# Side-chain replacements in a minibinder against MGME1

The target is human mitochondrial genome maintenance exonuclease 1 (MGME1, UniProt Q9BQP7): VPQNWFPIFNPERSDKPNASDPSVPLKIPLQRNVIPSVTRVLQQTMTKQQVFLLERWKQRMILELGEDGFKEYTSNVFLQGKRFHEALESILSPQETLKERDENLLKSGYIESVQHILKDVSGVRALESAVQHETLNYIGLLDCVAEYQGKLCVIDWKTSEKPKPFIQSTFDNPLQVVAYMGAMNHDTNYSFQVQCGLIVVAYKDGSPAHPHFMDAELCSQYWTKWLLRLEEYTEKKKNQ

The starting binder is a helical protein of 104 residues: SPELAEELVQSIEWLAKEVEELARMGDLWYAAWMARMAVDFAEDLGDPELVRRAAELIVRVARIAGRPELVEEAIRVFEELARRNPDPEIREIAEEAIRRLREL

In silico complex, binder last:
């Protein structure tokens, strides 16, 4: 149980869509500051076991591919993820037309993978938008806030090549989503709040993406785990 | 080395605790995902004891979840393990796990 518990939801905010929703999704710029990002907190508070397993996987990959091969592999994975997020922002932005989009950006297995998800996504409220929790002192950059099958969600898009041991930060994806949610719900740049999360895992070969929906109850349980990670991070920085 | 094996055992046990917690939270998808990782790491090491511990993890998750789709996925994992693995002890572990899963 965290020592400094704080609620994920803001009772002063409505969870109902505003009838005068803006025609353009919010894109709050990320500002430089000294407070930690969600991803840094999670990276700096990995358990000894998580670190050990990641290093084992890395060593096996290096043995198989060589150091240069491993660097190329990881570079390609990051590039594909970046292009995927760029494509999704373009697709979901109401200001862009199909003629303004890079055709090569739209021709990927990952985009094919999410097509069935995208048809259930509507009412986009934010895209690639900064969030800050002013009380708990952390920041993030969320991927998307939109309705999925009628539920307003913080949506996080993930890429996955066919099952490999230990892909990226799979353990902590739900914590990342709820950390963004809690920050947005208490960020003065936003006038609404969100109680649900969605993690979408897209596949390189175009196989149908897996949607992982998290209702308010599950998000509240993951929020407690996020608060523990943030508390651990803060304690580590005090002792340095 | 013995120290490496000890850390691997501790890491698989850590995965087991996380999987049980996720199942109790009702996040069946993440629980199953982590359980499969435990099996994959145990098999990659080729240690029948670690495979046995990971197999017990999947059976426990399936029992806690009470969901037919997770039982079916778990059976497929162990059927593939039994088919491809040349170690008869690991094949026996997989076959026992399948039997236990079918009794759920």
């Amino acid at each position: 149980v965290p020592q400094n518990w704080f609620p994920i939801f803001n009772p002063e905010r409505s969870d109902k869509p505003n009838a005068s929703d803006p025609s353009v999704p919010l894109k709050i710029p990320l500002q430089r500051n000294v407070i930690p990002s969600v991803t840094r907190v999670l990276q700096q508070t990995m358990t000894k076991q998580q670190v050990f397993l990641l290093e084992r996987w890395k060593q096996r990959m290096i043995l198989e591919l060589g150091e240069d091969g491993f660097k190329e592999y990881t570079s390609n994975v990051f590039l594909q993820g970046k292009r995927f997020h760029e494509a999704l922002e373009s697709i979901l932005s109401p200001q862009e037309t199909l003629k303004e989009r890079d055709e090569n950006l739209l021709k990927s297995g990952y985009i094919e993978s999410v097509q069935h998800i995208l048809k259930d996504v509507s009412g986009v409220r934010a895209l690639e938008s900064a969030v800050q929790h002013e009380t708990l002192n952390y920041i993030g950059l969320l991927d998307c806030v939109a309705e999925y099958q009628g539920k307003l969600c913080v949506i996080d898009w993930k890429t996955s090549e066919k099952p490999k041991p230990f892909i990226q930060s799979t353990f902590d994806n739900p914590l990342q989503v709820v950390a963004y949610m809690g920050a947005m719900n208490h960020d003065t740049n936003y006038s609404f709040q969100v109680q649900c999360g969605l993690i979408v895992v897209a596949y390189k070969d175009g196989s149908p993406a897996h949607p992982h929906f998290m209702d308010a109850e599950l998000c509240s349980q993951y929020w407690t785990k996020w608060l523990l990670r943030l508390e651990e991070y803060t304690e580590k920085k005090k002792n340095q | 080395s013995p120290e490496l094996a000890e850390e691997l055992v501790q890491s698989i046990e850590w995965l087991a605790k996380e999987v049980e917690e996720l199942a109790r939270m009702g996040d069946l998808w993440y629980a199953a995902w982590m359980a499969r990782m435990a099996v994959d790491f145990a098999e990659d090491l080729g240690d029948p004891e670690l495979v046995r511990r990971a197999a017990e993890l999947i059976v426990r998750v399936a029992r806690i979840a009470g969901r037919p789709e997770l039982v079916e996925e778990a059976i497929r994992v162990f059927e593939e393990l039994a088919r491809r693995n040349p170690d008869p002890e690991i094949r026996e572990i997989a076959e026992e796990a399948i039997r236990r899963l079918r009794e759920l």

At one end of the site, binder helix 1 lies against target Q49, F52 and L53, while binder D44 pairs with target R60. In the middle, helix 2 covers target F166, T170 and F171. At the other end, the turn between these helices meets target H212, L218 and Y222. All structures and binding effects here come from calculation rather than experiment. Each mutant is built on, and compared with, the incumbent, the best design so far.

1. A23L/R53L/R60L sends computed binding down. Binder position 23 is in helix 1, 53 and 60 are in helix 3, and none holds a contact with the target before or after. Binder S11 loses its packing against target Q49. Trading charged arginines for leucines may cost the binder favorable polar interactions of its own, but the three replacements are not separated here.

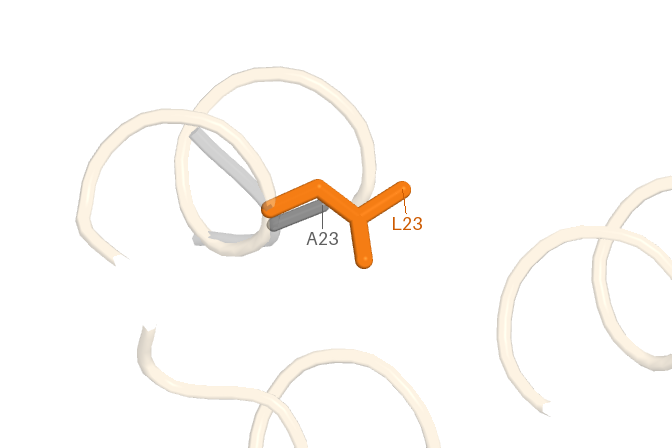
Binder A23L, with the old side chain gray and the new one orange; target residues, blue in close-ups, are too distant to appear. These views use one predicted model apiece and draw its polar contacts as dashes; the discussion ignores those that don't recur across predictions.

2. With A32L, computed binding goes up, and this mutant becomes the incumbent. Neither side chain at this helix 2 position engages the target. Along the same helix, binder D40 gains a salt bridge to target R60, and binder W33 comes off target T170. The benefit is presumably indirect, perhaps from the larger side chain adjusting how helix 2 sits.

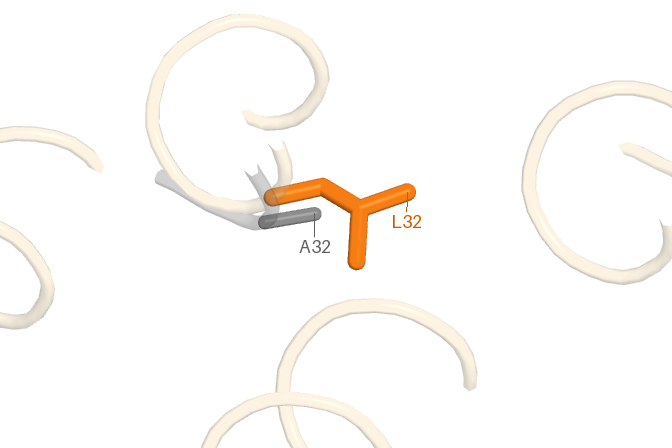
Binder A32L, with no target residue near enough to show.

3. A23L/L32V lowers computed binding. Both positions remain out of contact, but the bridge from binder D40 to target R60 disappears. Valine is smaller than leucine and less comfortable in a helix, so it may undo the previous adjustment, although A23L could contribute.

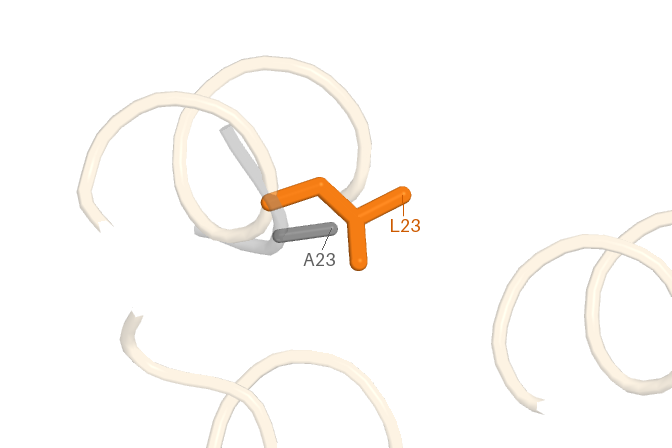
The A23L replacement in the binder, without any target residue in drawing range.

4. A23L/L32A/I58L leaves computed binding about level, so the incumbent stays. None of these residues, including 58 in helix 3, makes a lasting target contact, and the interface is unchanged. Since reverting to A32 alone would surrender the earlier gain, the two new leucines together seem to compensate, possibly through packing within the binder.

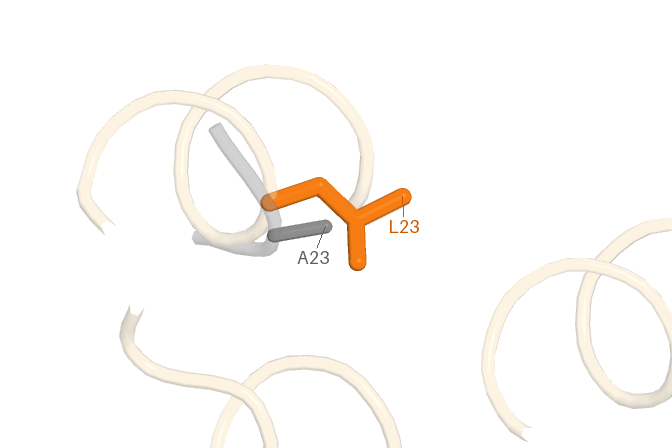
Binder A23L, with the target too far away to draw.

5. For A23L/L32A/V61L, computed binding drops. Old and new side chains alike stay clear of the target, and the contacts offer no explanation. This differs from mutant 4 only in placing the helix 3 leucine at 61 instead of 58, which suggests that the fold accommodates it better at 58.

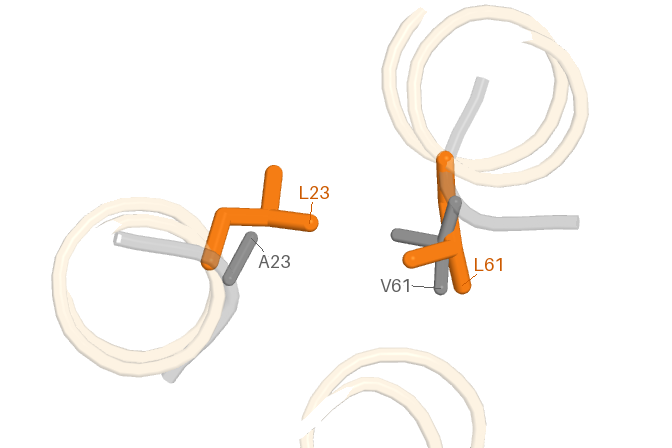
Binder A23L and V61L, neither with a target neighbor close enough to show.

6. A23L/L32I/R36L/V39A nudges computed binding up, and all four replacements pass into the new incumbent. None makes a steady target contact, and binder Y30 loses its hydrogen bond to the backbone of target T170, so the contacts do not account for the small gain. Positions 32, 36 and 39 follow one side of helix 2, where changes in bulk and charge might alter its seating.

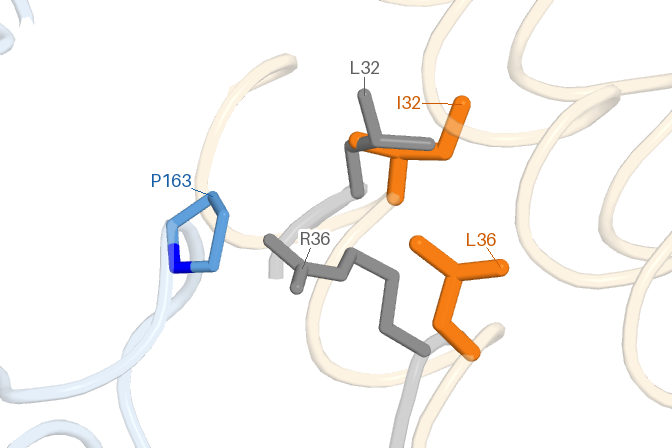
Binder R36L and L32I, shown with target P163.

7. After I32A/L36R, computed binding is essentially unchanged, and the incumbent is kept. Neither position engages the target. Binder Y30 regains its bond to the target T170 backbone, and binder W33 exchanges packing on target P165 for a hydrogen bond to T170. Binder S11 shifts from target Q49 to F52. Apparently I32 and L36 are dispensable as a pair when the binder has L23 and A39.

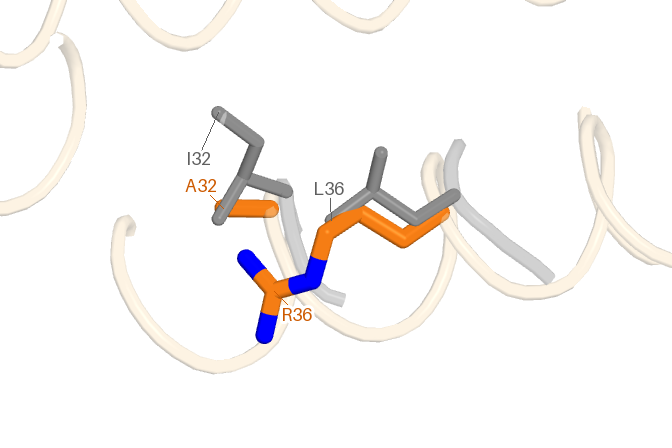
Binder L36R and I32A, with no target residue within drawing distance.

8. I32L/L36R/E43L takes computed binding down. The restored arginine grazes target P163 and K164, while binder positions 32 and 43 stay out of contact. Binder Y30 recovers its bond to target T170, but binder W29 loses its hold on target H210 and H212, and binder D40 loses its bridge to target R60. Leucine at 32 and arginine at 36 coexist in mutant 2, so suspicion falls on E43L, which removes a negative charge beside binder D40 and D44. It is not tested alone, however.

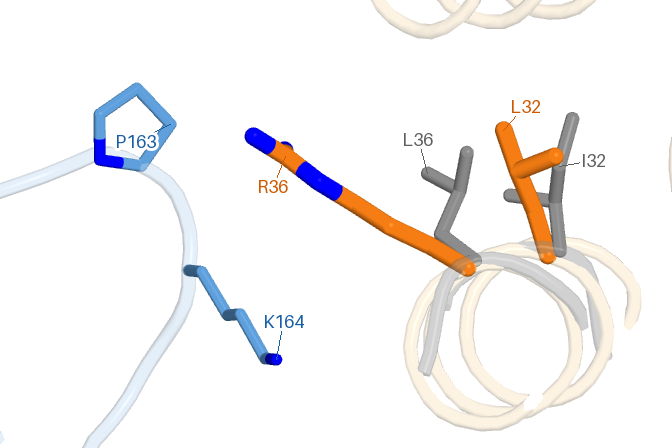
Binder L36R and I32L, alongside target P163 and K164.

9. With I32A/L36R/A39V, computed binding slips slightly. Binder R36 brushes target K164 and P165, where leucine has no steady contact, and the other two positions remain off the interface. The only difference from mutant 7 is valine at 39. That points to a modest preference for alanine, perhaps because it is smaller and a better helix former.

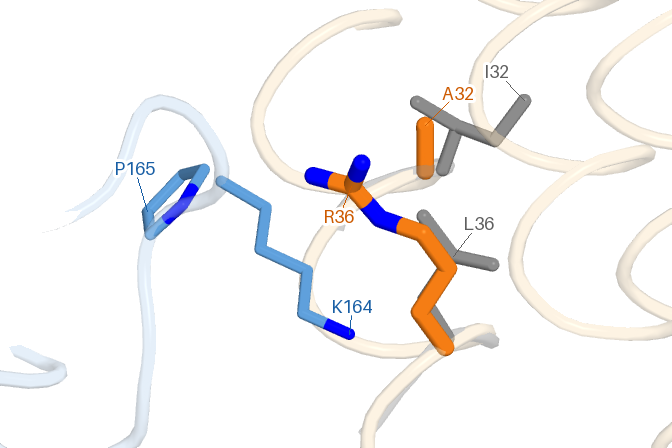
Binder L36R and I32A, together with target K164 and P165.

10. E6K/A16L/I58L raises computed binding slightly and gives the next incumbent. Positions 6 and 16 in helix 1 and 58 in helix 3 have no target partner in either form. The contact changes actually look unfavorable: binder L22 leaves target Y222, binder W29 loses its hydrogen bond to target H210, and binder R84 approaches the similarly charged target R60. Better internal packing by the leucines is one possibility, but no single replacement can be credited.

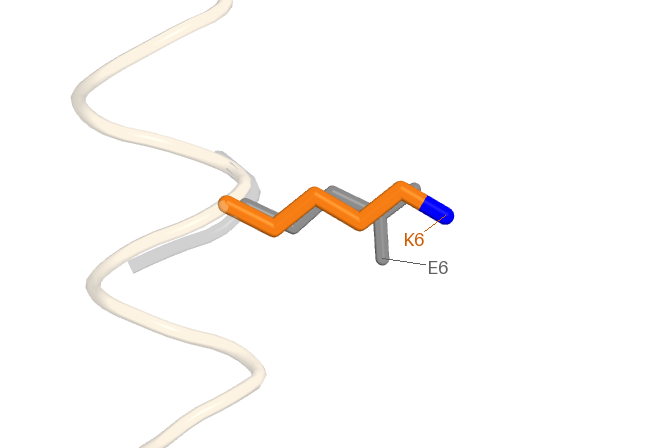
Binder E6K, with no part of the target near enough to appear.

11. W14H/W29Q/M34A makes little difference to computed binding and is not carried forward. All three shrink interface side chains. In helix 1, binder W14 covers target Q49, Q50 and L53, whereas histidine reaches only Q49. In helix 2, glutamine at 29 keeps target H212 but loses V201, and alanine at 34 still meets target F171. Binder Y30 gives up its hydrogen bond to target N173 while gaining packing on T170 and F171, which may offset some of the lost surface.

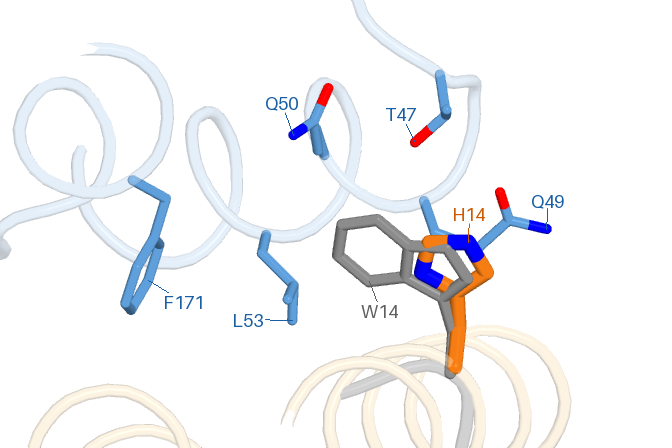
Binder W14H among target T47, Q49, Q50, L53 and F171.

12. With I12V/V51L, computed binding holds roughly steady, and the incumbent stands. These conservative replacements in helices 1 and 3 do not engage the target. Elsewhere, binder L4 picks up target F52, and binder W29 and Y30 bond to the target backbone at P211 and S169, respectively. Losses, including binder Y30 with target N173 and binder M37 with target I167, plausibly balance those gains.

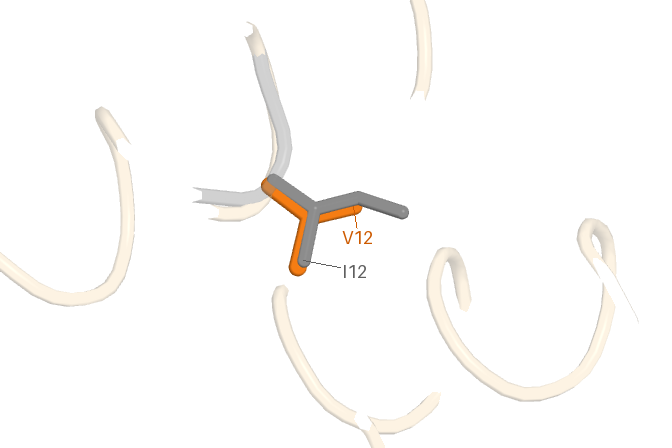
Binder I12V, too far from the target for any of its residues to be drawn.

13. I12V/L36R brings computed binding down. Position 12 stays off the interface, and the arginine adds only a glancing contact with target P163. Helix 1 gains some packing, but binder M37 comes off target F171, binder D44 stops packing on target R60, and binder Y30 loses its bond to target N173. Each replacement also appears in a neutral mutant, so the cost may lie in the combination.

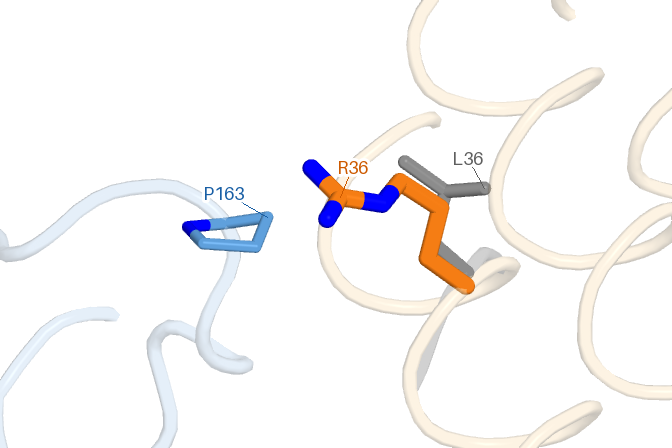
Binder L36R beside target P163.

14. L36R/V51L produces no clear change in computed binding, and neither replacement is kept. Binder R36 again skims target P163, while position 51 has no target partner. Binder L4 and L8 gain packing on target F52 and R56, respectively, binder W29 bonds to target H210, and binder R84 moves away from target R60. These changes look helpful, yet bring no net predicted benefit.

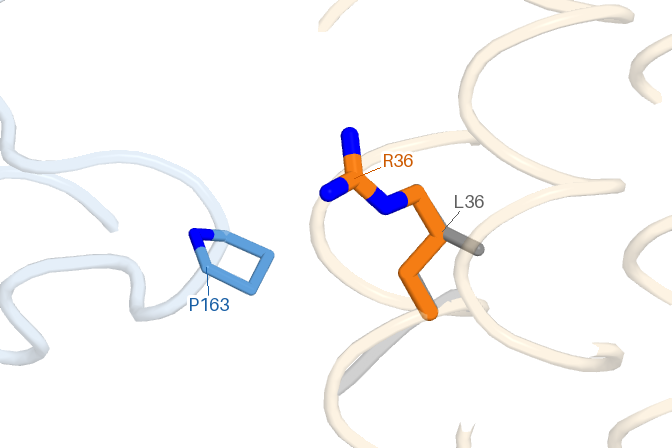
The binder's L36R replacement, with target P163 in view.

15. For A54V/E69D, computed binding falls. In helix 4, binder E69 rests against target H210; the shorter aspartate keeps that contact and adds a hydrogen bond. Position 54 in helix 3 stays clear of the target. Binder D44 loses its packing on target R60, although packing is gained elsewhere. A branched valine may crowd the fold, or aspartate may suit its helix less well, and this mutant cannot distinguish the two.

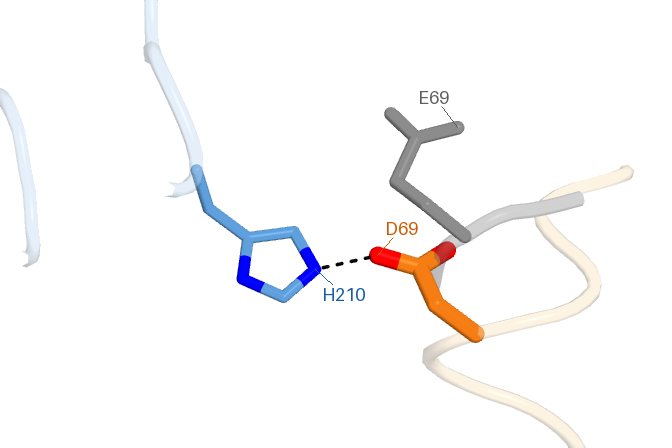
Binder E69D next to target H210.

The best design overall is mutant 10, carrying E6K/A16L/A23L/A32I/R36L/V39A/I58L relative to the start: SPELAKELVQSIEWLLKEVEELLRMGDLWYAIWMALMAADFAEDLGDPELVRRAAELLVRVARIAGRPELVEEAIRVFEELARRNPDPEIREIAEEAIRRLREL

Its computed binding is far above that of the starting binder, and its interface is predicted with confidence, although none of the replaced residues steadily touches the target.

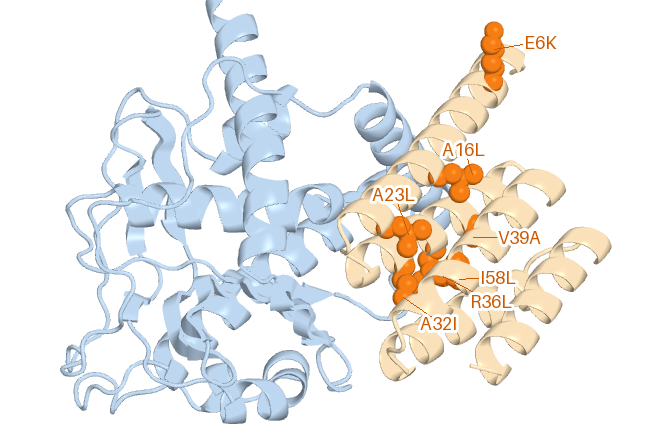
The final complex, with the target pale blue, the binder pale orange and side chains that differ from the start as orange spheres.

The predictions favor a broad nonpolar face with well-placed polar partners. Binder L8, S11, W14 and L15 cover the target helix bearing Q49, F52 and L53, while binder M34, M37 and F41 cover target F166, I167 and F171. Binder M25 lies on target L218 and Y222, and binder Y30 combines ring packing with hydrogen bonds to target T170 and N173. Acidic side chains complete the fit: binder D27 bonds to target H212 and Y222, binder E21 pairs with target K225, and binder D40 and D44 meet the basic patch of target R56 and R60. Most of these positions are never varied, so their roles rest on modelled contacts. Bulk at binder 14, 29 and 34 appears negotiable.

Behind that face, the predictions favor alanine at binder 39, leucine over alanine at 32 in the starting background, and leucines at 16, 23 and 58 as members of combinations. They disfavor the combinations that put leucine in place of binder E43, R53, R60 or V61, or valine at 32 or 54. Here, computed binding improves by keeping the contact residues and adjusting the helices that support them.